# What Makes a Binder Suit the Small Subunit of Exodeoxyribonuclease 7?

The target is the small subunit of exodeoxyribonuclease 7 from Mesoaciditogaceae, and the sequence shown may be one domain of it.

Target sequence: MEEKKIDEMSFEEAYTALEETLNSMEKQDIPLEESMQLFKKGVALYRRCKVLIDSASLSVKEVLGDLEKEMEENDDLGR

The binder is an 81-residue minibinder, and its starting design is the first "current lead".

Starting design: SDEEILKIIIRFFRALARKIHKVAKELRRIKKRAKKGRSSGREVRRYRKYVSKKLEAMKEALDAVFDAELKAAAKAFEKLK

A model of the two together, with the target as the first chain:
């Protein structure tokens, strides 16, 4: 039951879930109560995708920043 | 009324999915270019500045589309009364 927790989804999983939800709604009659739950799910999925994009962005900045420092220190000190 | 709510939710999902898709593609391109070989700290610094500017723009775009779509949905739900 916890395999599909949004907080544990990878980016690909969250994006796929968002697309699948949209496809299902376009193909089927959905009761009002279910459509409201899907709205809430869509908000949560978008937020998850955004968190993962922000996390990946920060990681790239850190890796490049560390590499830049390492290469500059080698140039300056010759060590 | 139920049909109108469903249309609003579909529009919401479609707008968010479209923006996420565009941002994901751009992030993928940034990652690929980051994996290319670099020979100096100056090359890394130049690319890092470019990436930082791009990532900030992407973050702002995601926030903007979410805020706009949530406001539109709330306004539309109020009209269904």
């Amino acid at each position: 039951m916890e395999e599909k927790k949004i907080d544990e989804m990878s980016f690909e999983e969250a994006y796929t879930a968002l697309e699948e939800t949209l496809n299902s709604m376009e193909k089927q009659d959905i009761p009002l109560e279910e459509s409201m739950q899907l709205f809430k799910k869509g908000v949560a999925l978008y937020r998850r995708c955004k968190v993962l994009i922000d996390s990946a962005s920060l990681s790239v900045k850190e890796v490049l920043g560390d590499l830049e420092k390492e290469m500059e220190e080698n140039d300056d000190l010759g060590r | 009324s139920d049909e109108e709510i469903l249309k609003i939710i579909i529009r919401f999902f479609r707008a968010l999915a479209r923006k996420i898709h565009k941002v994901a593609k751009e992030l993928r391109r940034i990652k690929k270019r980051a994996k290319k070989g670099r020979s100096s700290g100056r090359e890394v610094r130049r690319y890092r500045k470019y990436v930082s500017k791009k990532l900030e723009a992407m973050k702002e775009a995601l926030d903007a589309v979410f805020d706009a779509e949530l406001k539109a949905a709330a306004k539309a739900f109020e009209k269904l009364k």

Every structure here, and every statement about binding, is a computer prediction and not a laboratory measurement.

## 1. I10L in helix 1

Could I10L cost the binder some of its grip on the target? Yes, the predicted grip loosens, and the starting design remains the current lead. In that lead, the binder's I10 sits in helix 1 against the target's M25. With L10, the model finds no placement it can trust, so there are no new contacts to compare. Leucine is as greasy as isoleucine and about the same size, so a difference in side-chain shape may matter here, but the contacts cannot confirm it.

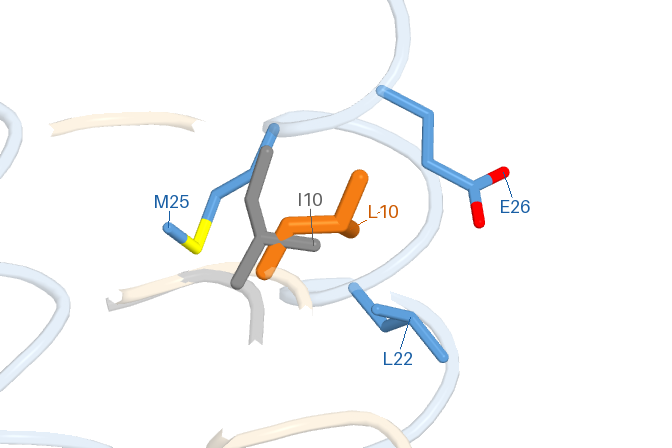
Close-up of I10L, with the old side chain in gray, the new one in orange and the target's L22, M25 and E26 in blue. Here and below, any dashes link polar atoms that lie close in one sampled model; the description keeps to bonds found in a majority of the models.

## 2. D2E + R45M in helices 1 and 2

Does D2E + R45M disrupt the binder's association with the target? Yes, association is predicted to be disrupted, and the current lead stays as it was. At the start of helix 1, D2 only brushes the target's L32, and E2 does the same. The larger change is in helix 2, where R45 lies against the target's E68 and forms salt bridges with E68 and E72. M45 merely grazes E68. The binder's F66 also loses its contact with the target's R47. Methionine has no charge to offer two acidic residues, which probably contributes, though the two mutations are not tested apart.

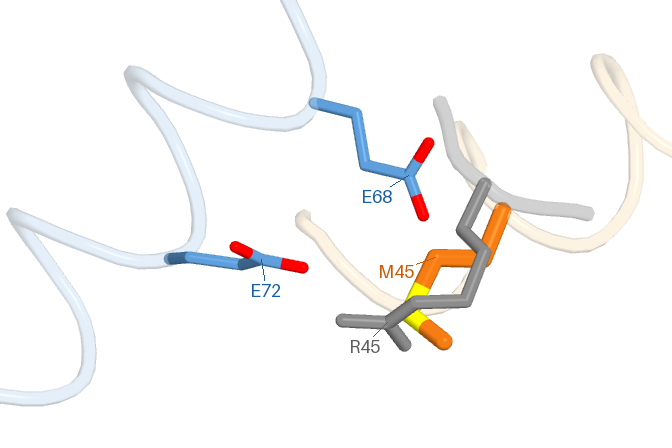
Close-up of R45M, with the target's E68 and E72.

## 3. A17V in helix 1

Can the A17V variant out-bind the current lead? Yes, it is predicted to, so V17 is carried forward. The binder's A17 touches the target's L18 from the middle of helix 1. V17 keeps that contact and adds the target's L22. Nearby, the binder's F13 gains contact with the target's F39 and R14 with L22, while D63 in helix 2 now rests against K50. Valine is larger than alanine and just as nonpolar, so it likely covers more of this greasy patch.

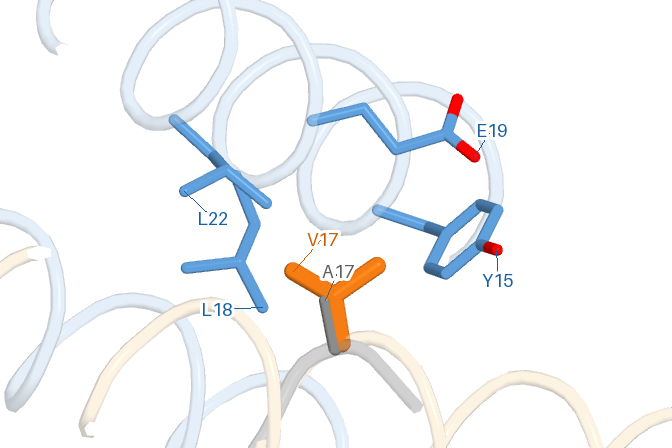
Close-up of A17V, with the target's Y15, L18, E19 and L22.

## 4. R38K + E56L + L62E in the loop and helix 2

Could R38K + E56L + L62E cost the binder some of its grip on the target? Yes, the predicted grip loosens, and the lead with V17 stands. In helix 2, the binder's L62 packs among the target's Y46, K50 and I53, and its backbone hydrogen-bonds to Y46. E62 holds none of these contacts steadily. E56 has a light touch on the target's K61 that L56 loses, while residue 38, in the loop between the helices, grazes M71 as either arginine or lysine.

Farther away, the binder's D2 and I5 lose the target's L32, and I9 loses M25. New contacts from F13 to Y46, V17 to Y15 and R14 to N23 do not make up for this. A charged glutamate is probably a poor substitute for a greasy leucine at 62, but three mutations share the result.

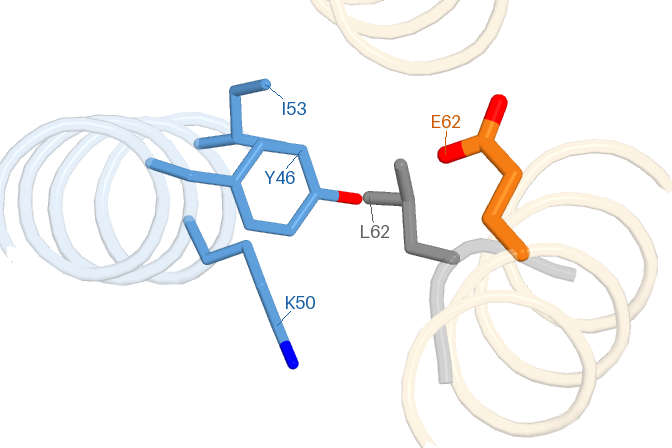
Close-up of L62E, with the target's Y46, K50 and I53.

## 5. L55K + L62K in helix 2

Does L55K + L62K disrupt the binder's association with the target? Yes, association is predicted to be severely disrupted, and the lead is unchanged. The binder's L55 lies against the target's S57 and K61, whereas K55 only skims D54, S57 and L58. K62 keeps none of L62's contacts with Y46, K50 and I53. The whole binder also shifts on the target. D2 and I5 lose L32 and I9 loses M25, while F13 gains V43, V17 gains Y15 and I20 gains I53. Swapping two nonpolar side chains for charged ones likely weakens the packing, though the pair cannot show which matters more.

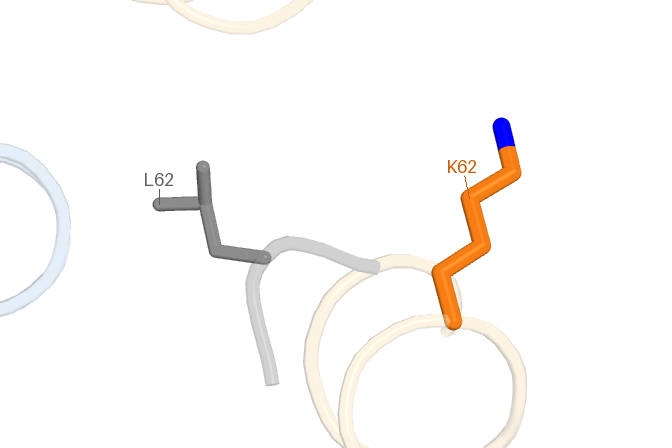
Close-up of L62K, with the old binder laid onto the new pose and no target residue close enough to be drawn.

## 6. I20V + H21G + L70M in helices 1 and 2

Can the I20V + H21G + L70M variant out-bind the current lead? Yes, it is predicted to, and all three mutations join V17 in the new lead. In helix 1, the binder's V20 keeps every contact of I20: the target's F11, Y15, Y46 and C49. H21 packs on Y15 and hydrogen-bonds to it, while G21 has only a faint contact there. V17, however, now packs on Y15, and its backbone hydrogen-bonds to that residue.

In helix 2, L70 had a weak touch on the target's F39; M70 packs against both F39 and V43. The binder's F77 gains M36, while I10 loses E26 and D63 loses its packing on K50. Methionine's longer, flexible side chain may help at 70, but the three mutations are never separated.

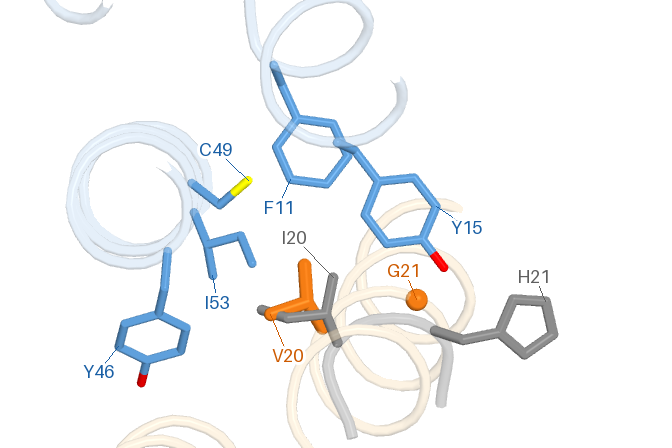
Close-up of I20V and H21G, with the target's F11, Y15, Y46, C49 and I53.

## 7. V51P in helix 2

Could V51P cost the binder some of its grip on the target? Yes, the predicted grip loosens greatly, and V51 stays. This valine packs on the target's L64 from within helix 2; P51 barely reaches it. In helix 1, the binder's I5 loses L32, I9 loses S35 and F12 loses V43. A few contacts appear elsewhere: I10 with E26, I30 with V60 and K59 with I53. Proline cannot supply the usual backbone hydrogen bond within a helix, so it probably disturbs helix 2 itself as well as one contact.

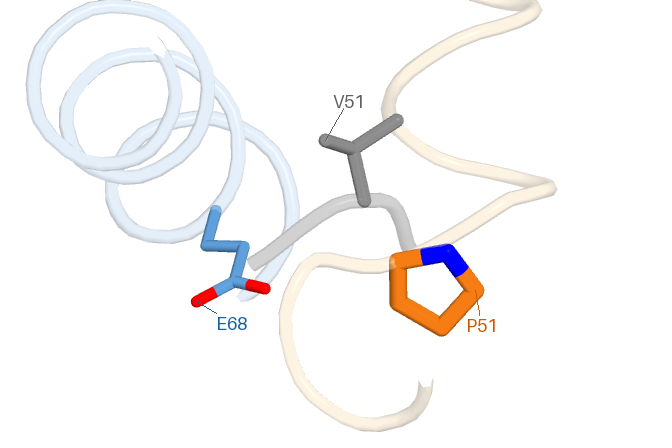
Close-up of V51P, with the old binder laid onto the new pose and the target's E68.

## 8. L62F + A73L in helix 2

Does L62F + A73L disrupt the binder's association with the target? Yes, association is predicted to be disrupted, and the current lead keeps L62 and A73. The local contacts look respectable: F62 retains the backbone hydrogen bond to the target's Y46 and packs on Y46 and I53, though it gives up K50. L73 touches F39, just as A73 does. Across in helix 1, the binder's I5 loses L32, I9 loses S35 and F12 loses V43, while I10 gains E26 and F13 gains V43. Both new side chains are larger, so crowding is a possible cause, but the pair cannot say at which position.

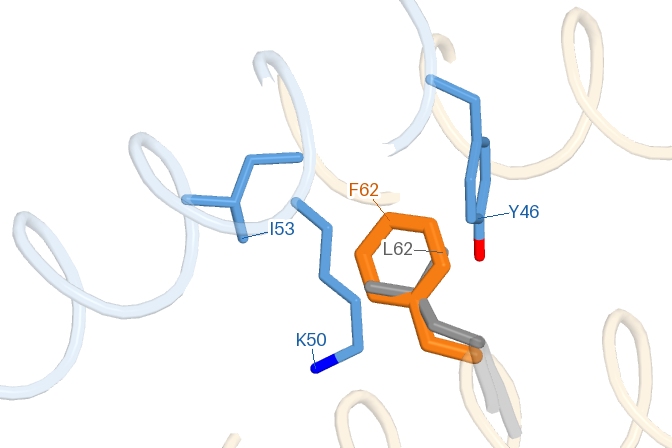
Close-up of L62F, with the target's Y46, K50 and I53.

## 9. G21L in helix 1

Can the G21L variant out-bind the current lead? No, it is predicted to fall far short, so G21 remains. The result is instructive because the local contact grows: G21 hardly meets the target's Y15, while L21 packs on it. The binder's I10 also gains E26 and L62 gains Y46. Yet I5 loses L32, I9 loses S35 and F13 loses T21. Leucine's bulk may disturb the fit beyond its own position, and a new contact does not guarantee a better predicted binder.

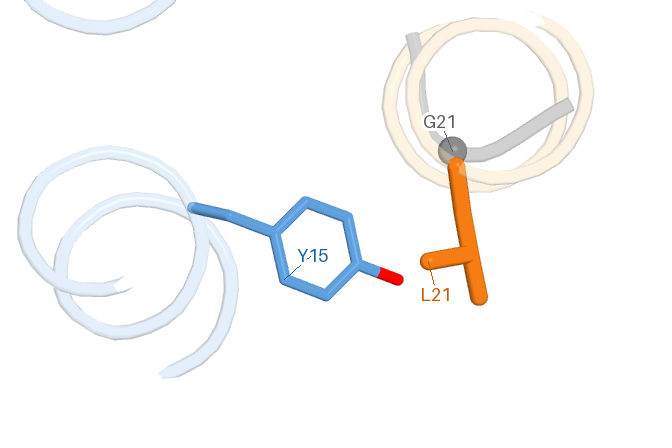
Close-up of G21L, with the target's Y15.

## 10. V20I + F77Y in helices 1 and 2

Could V20I + F77Y cost the binder some of its grip on the target? Yes, the predicted grip loosens, and V20 and F77 stay in the lead. I20 restores the starting residue, but this time it contacts the target's Y15, Y46, C49 and I53 and misses F11. Near the end of helix 2, the binder's F77 packs on M36 and F39, while Y77 has no lasting contact. F12 also loses V43. Tyrosine's polar hydroxyl may be less at ease beside those nonpolar residues, although V20I shares the outcome.

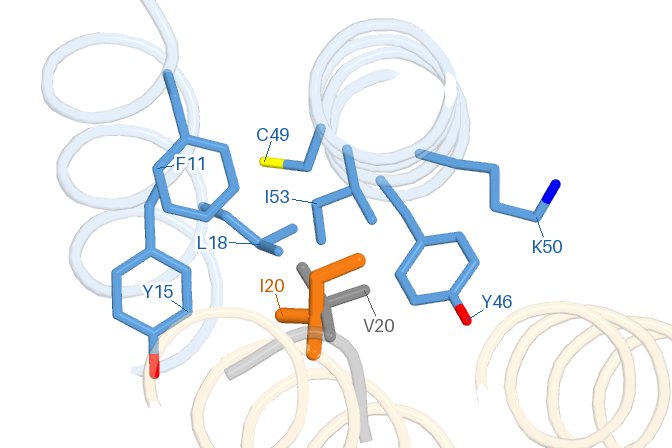
Close-up of V20I, with the target's F11, Y15, L18, Y46, C49, K50 and I53.

## 11. L16A + V17L in helix 1

Does L16A + V17L disrupt the binder's association with the target? Yes, association is predicted to be severely disrupted, and the lead keeps L16 and V17. A16 still reaches the target's Y46, as L16 does. L17 touches the same Y15, L18, E19 and L22 as V17, but the backbone hydrogen bond from position 17 to Y15 is gone. The binder's I5 loses L32, while I10 gains E26. Alanine is much smaller than leucine and probably covers less of Y46, but the effects of the two mutations cannot be divided.

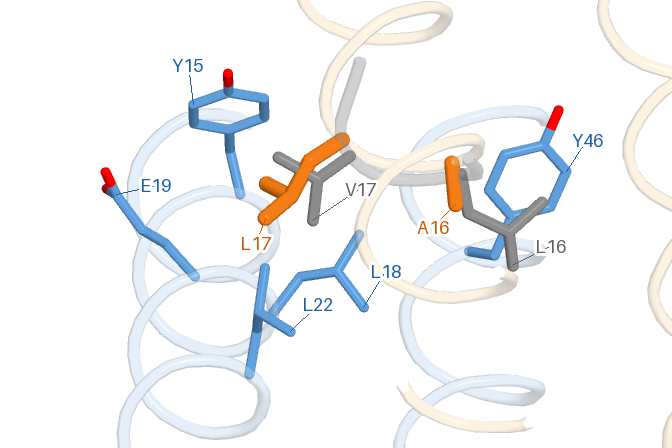
Close-up of V17L and L16A, with the target's Y15, L18, E19, L22 and Y46.

## 12. V20L + L27K + A34G in helix 1

Can the V20L + L27K + A34G variant out-bind the current lead? No, it is predicted to fall far short, and none of the three is kept. L20 holds all of V20's contacts and adds the target's L18. Farther along, the binder's L27 packs on I53 and A56, while K27 turns up against F11 instead. A34 touches L64; G34 touches nothing steadily.

V17 loses both its packing on Y15 and its backbone hydrogen bond there, and K31 loses V60. The binder's V23 gains F11, M58 gains I53 and K59 gains D54. A charged lysine is likely a weak replacement for leucine beside I53 and A56, but it is only one of three changes.

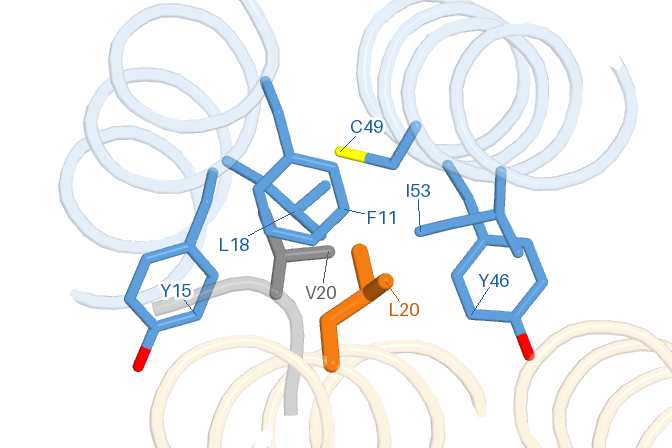
Close-up of V20L, with the target's F11, Y15, L18, Y46, C49 and I53.

## 13. V20S + L27Y + R45K in helices 1 and 2

Could V20S + L27Y + R45K cost the binder some of its grip on the target? Yes, the predicted grip loosens, and the lead is unchanged. S20 keeps only the target's Y15, losing F11, Y46 and C49. Y27 packs on F11 and I53 but leaves A56. K45 has no stable contact, so R45's packing on E68 and its salt bridges with E68 and E72 vanish, even though lysine is also positively charged.

The binder's I9 loses M25 and S35, and F12 loses V43. V23 gains F11, A24 gains Y15 and R28 gains packing on E12. Serine is small and polar, so it probably fills the greasy surroundings of position 20 poorly, but the three mutations are judged together.

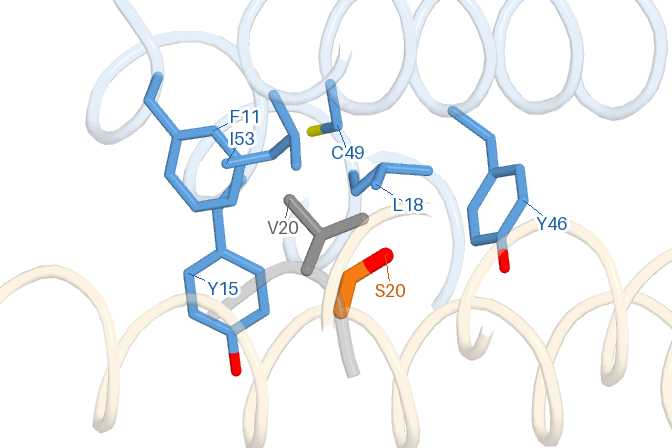
Close-up of V20S, with the target's F11, Y15, L18, Y46, C49 and I53.

## 14. I5L + S39E + V65T in both helices and the loop

Does I5L + S39E + V65T disrupt the binder's association with the target? Yes, association is predicted to be disrupted, and the lead keeps its original residues. Near the start of helix 1, the binder's I5 packs on the target's L32; L5 does not hold it. Position 39, in the loop, brushes M71 before and after, and position 65 in helix 2 has no steady contact either way. The binder's I9 loses S35, F12 loses V43 and F13 loses T21, while I10 gains E26. Leucine is as nonpolar as isoleucine, so shape may matter at position 5, but the test does not isolate it.

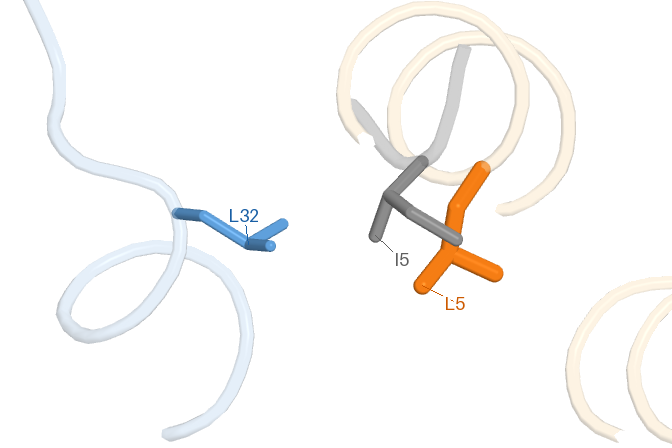
Close-up of I5L, with the target's L32.

## 15. I5K in helix 1

Can the I5K variant out-bind the current lead? No, it is predicted to fall short, and I5 stays. K5 still packs on the target's L32, so the direct contact survives. The binder's I9, however, loses S35 and F39, and F12 loses V43; I10 gains E26. Lysine's charge is probably less suited than isoleucine's nonpolar surface to a place beside L32.

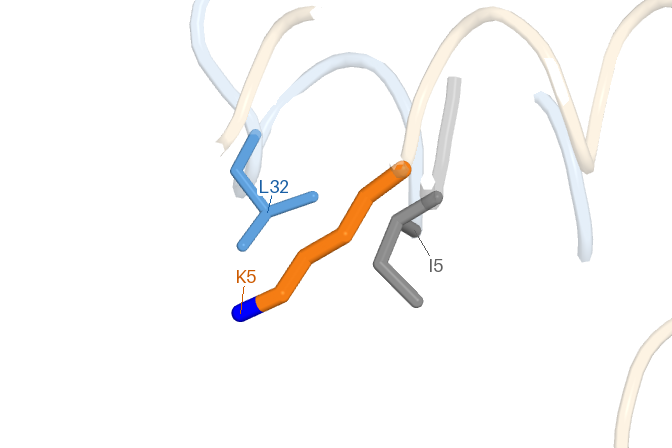
Close-up of I5K, with the target's L32.

## 16. S52N + K59N in helix 2

Could S52N + K59N cost the binder some of its grip on the target? No, the predicted grip tightens, and both mutations enter the new lead. N52 touches the target's K61 as lightly as S52 did. The binder's K59 barely meets K50 and D54, while N59 forms a hydrogen bond to K50. Replacing lysine with neutral asparagine also removes a positive charge near the positively charged K50, which may help. The pair leaves N52's share unknown.

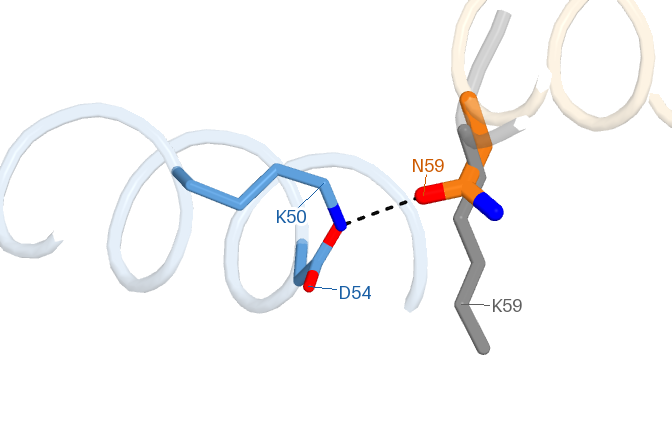
Close-up of K59N, with the target's K50 and D54.

## 17. I9V + I10L + G41D in helices 1 and 2

Does I9V + I10L + G41D disrupt the binder's association with the target? Yes, association is predicted to be severely disrupted, and the lead with N52 and N59 stands. The binder's I9 spans the target's M25, S35 and F39, but V9 keeps only F39. L10 packs on M25 as I10 does. At the start of helix 2, G41 lightly touches M71 and D75; D41 packs on M71 but brings its negative charge close to D75. R48 also loses G65. Repulsion between the two aspartates is a plausible contributor, among three changes.

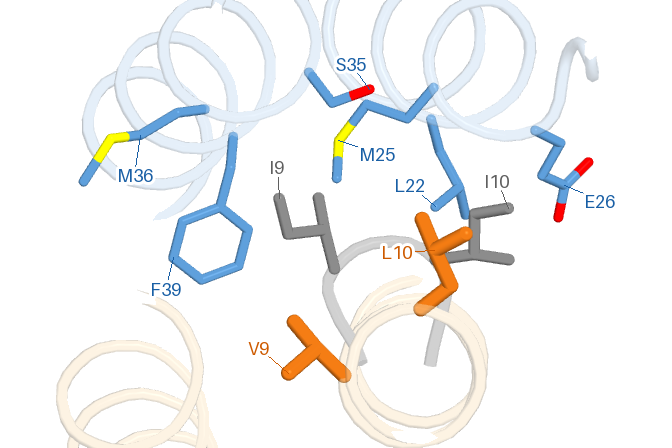
Close-up of I9V and I10L, with the target's L22, M25, E26, S35, M36 and F39.

## 18. G37V + V44I in the loop and helix 2

Can the G37V + V44I variant out-bind the current lead? No, it is predicted to tie, so the lead is kept without these mutations. G37, in the loop, has no steady partner, while V37 packs on the target's L67. In helix 2, I44 keeps V44's contacts with L67 and E68. The binder's L55 also gains V60. These added nonpolar contacts bring no clear predicted benefit, and the contacts do not explain why.

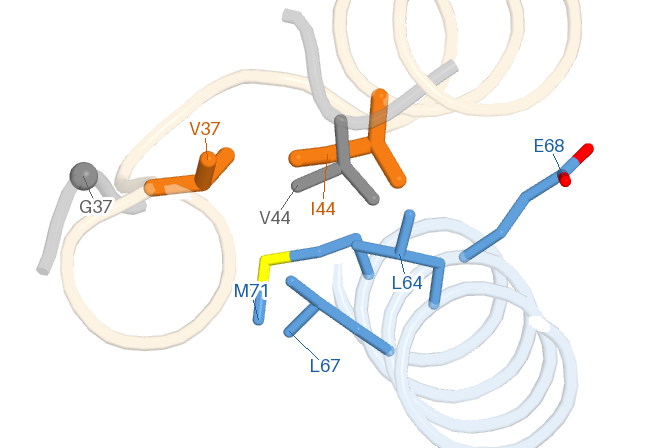
Close-up of V44I and G37V, with the target's L64, L67, E68 and M71.

## 19. S39Y + N52Q in the loop and helix 2

Could S39Y + N52Q cost the binder some of its grip on the target? Yes, the predicted grip loosens greatly, and neither mutation is kept. Y39 only skims the target's M71, as S39 does. Q52 loses N52's slight touch on K61. Elsewhere, the binder's R45 loses its salt bridge with E68, and I10 gains E26. Losing that charge pairing may contribute, but these modest changes do not fully explain so large a drop.

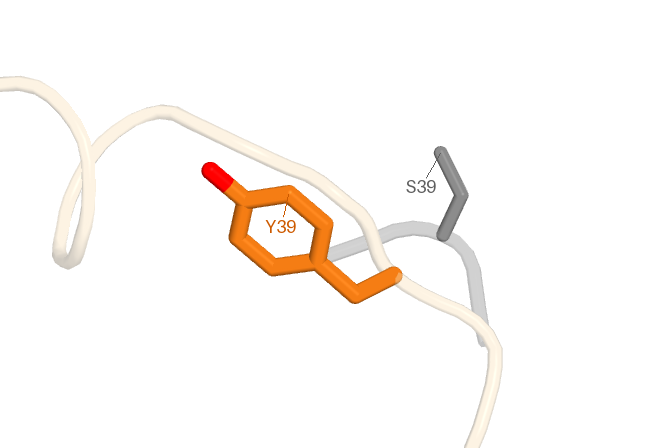
Close-up of S39Y, with no target residue close enough to be drawn.

## What this target wants from a binder

The best design overall is the lead from design 16. It carries A17V, I20V, H21G, L70M, S52N and K59N, and is predicted to bind far better than the starting design.

Final design: SDEEILKIIIRFFRALVRKVGKVAKELRRIKKRAKKGRSSGREVRRYRKYVNKKLEAMNEALDAVFDAEMKAAAKAFEKLK

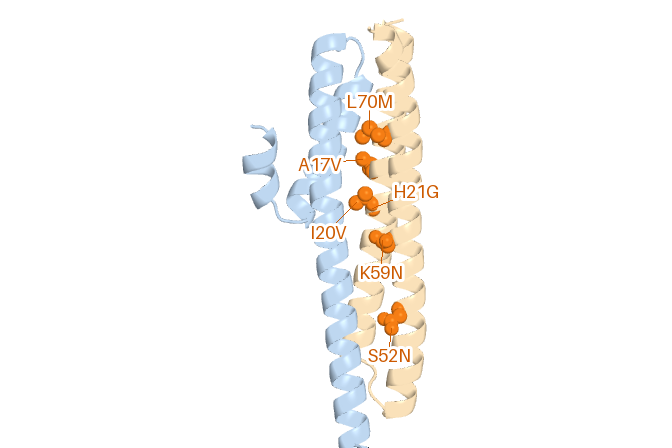
The whole final complex, with the target in pale blue, the binder in pale orange and the side chains that differ from the start as orange spheres.

The predictions favor a nonpolar face on helix 1. There, the binder's I5, I9, I10, F12, F13, L16, V17, V20 and L27 meet a largely greasy surface that includes the target's L18, L22, M25, L32, F39, V43, Y46 and I53. Valine at 17 has the clearest support, since it improves on alanine by itself. Isoleucine is favored over lysine at 5 and over leucine at 10. Valine at 20 and glycine at 21 arrive in a successful group, so their separate shares are unknown, but leucine at 21 fares far worse when tried alone.

On helix 2, the predictions favor leucine at 62, beside K50 and I53: glutamate, lysine and phenylalanine all appear in weaker designs, though always with other mutations. Arginine at 45 suits the acidic E68 and E72, and neither methionine nor lysine keeps those salt bridges in the combinations tried. Methionine at 70 and asparagine at 59 belong to improved designs, but neither is tested alone.

The predictions advise against proline at 51 and, less certainly, against charge at 27 or 55 and aspartate at 41 near the target's D75. They also caution against counting contacts as proof: L21 gains one and fares far worse, while V37 gains one and the design only ties.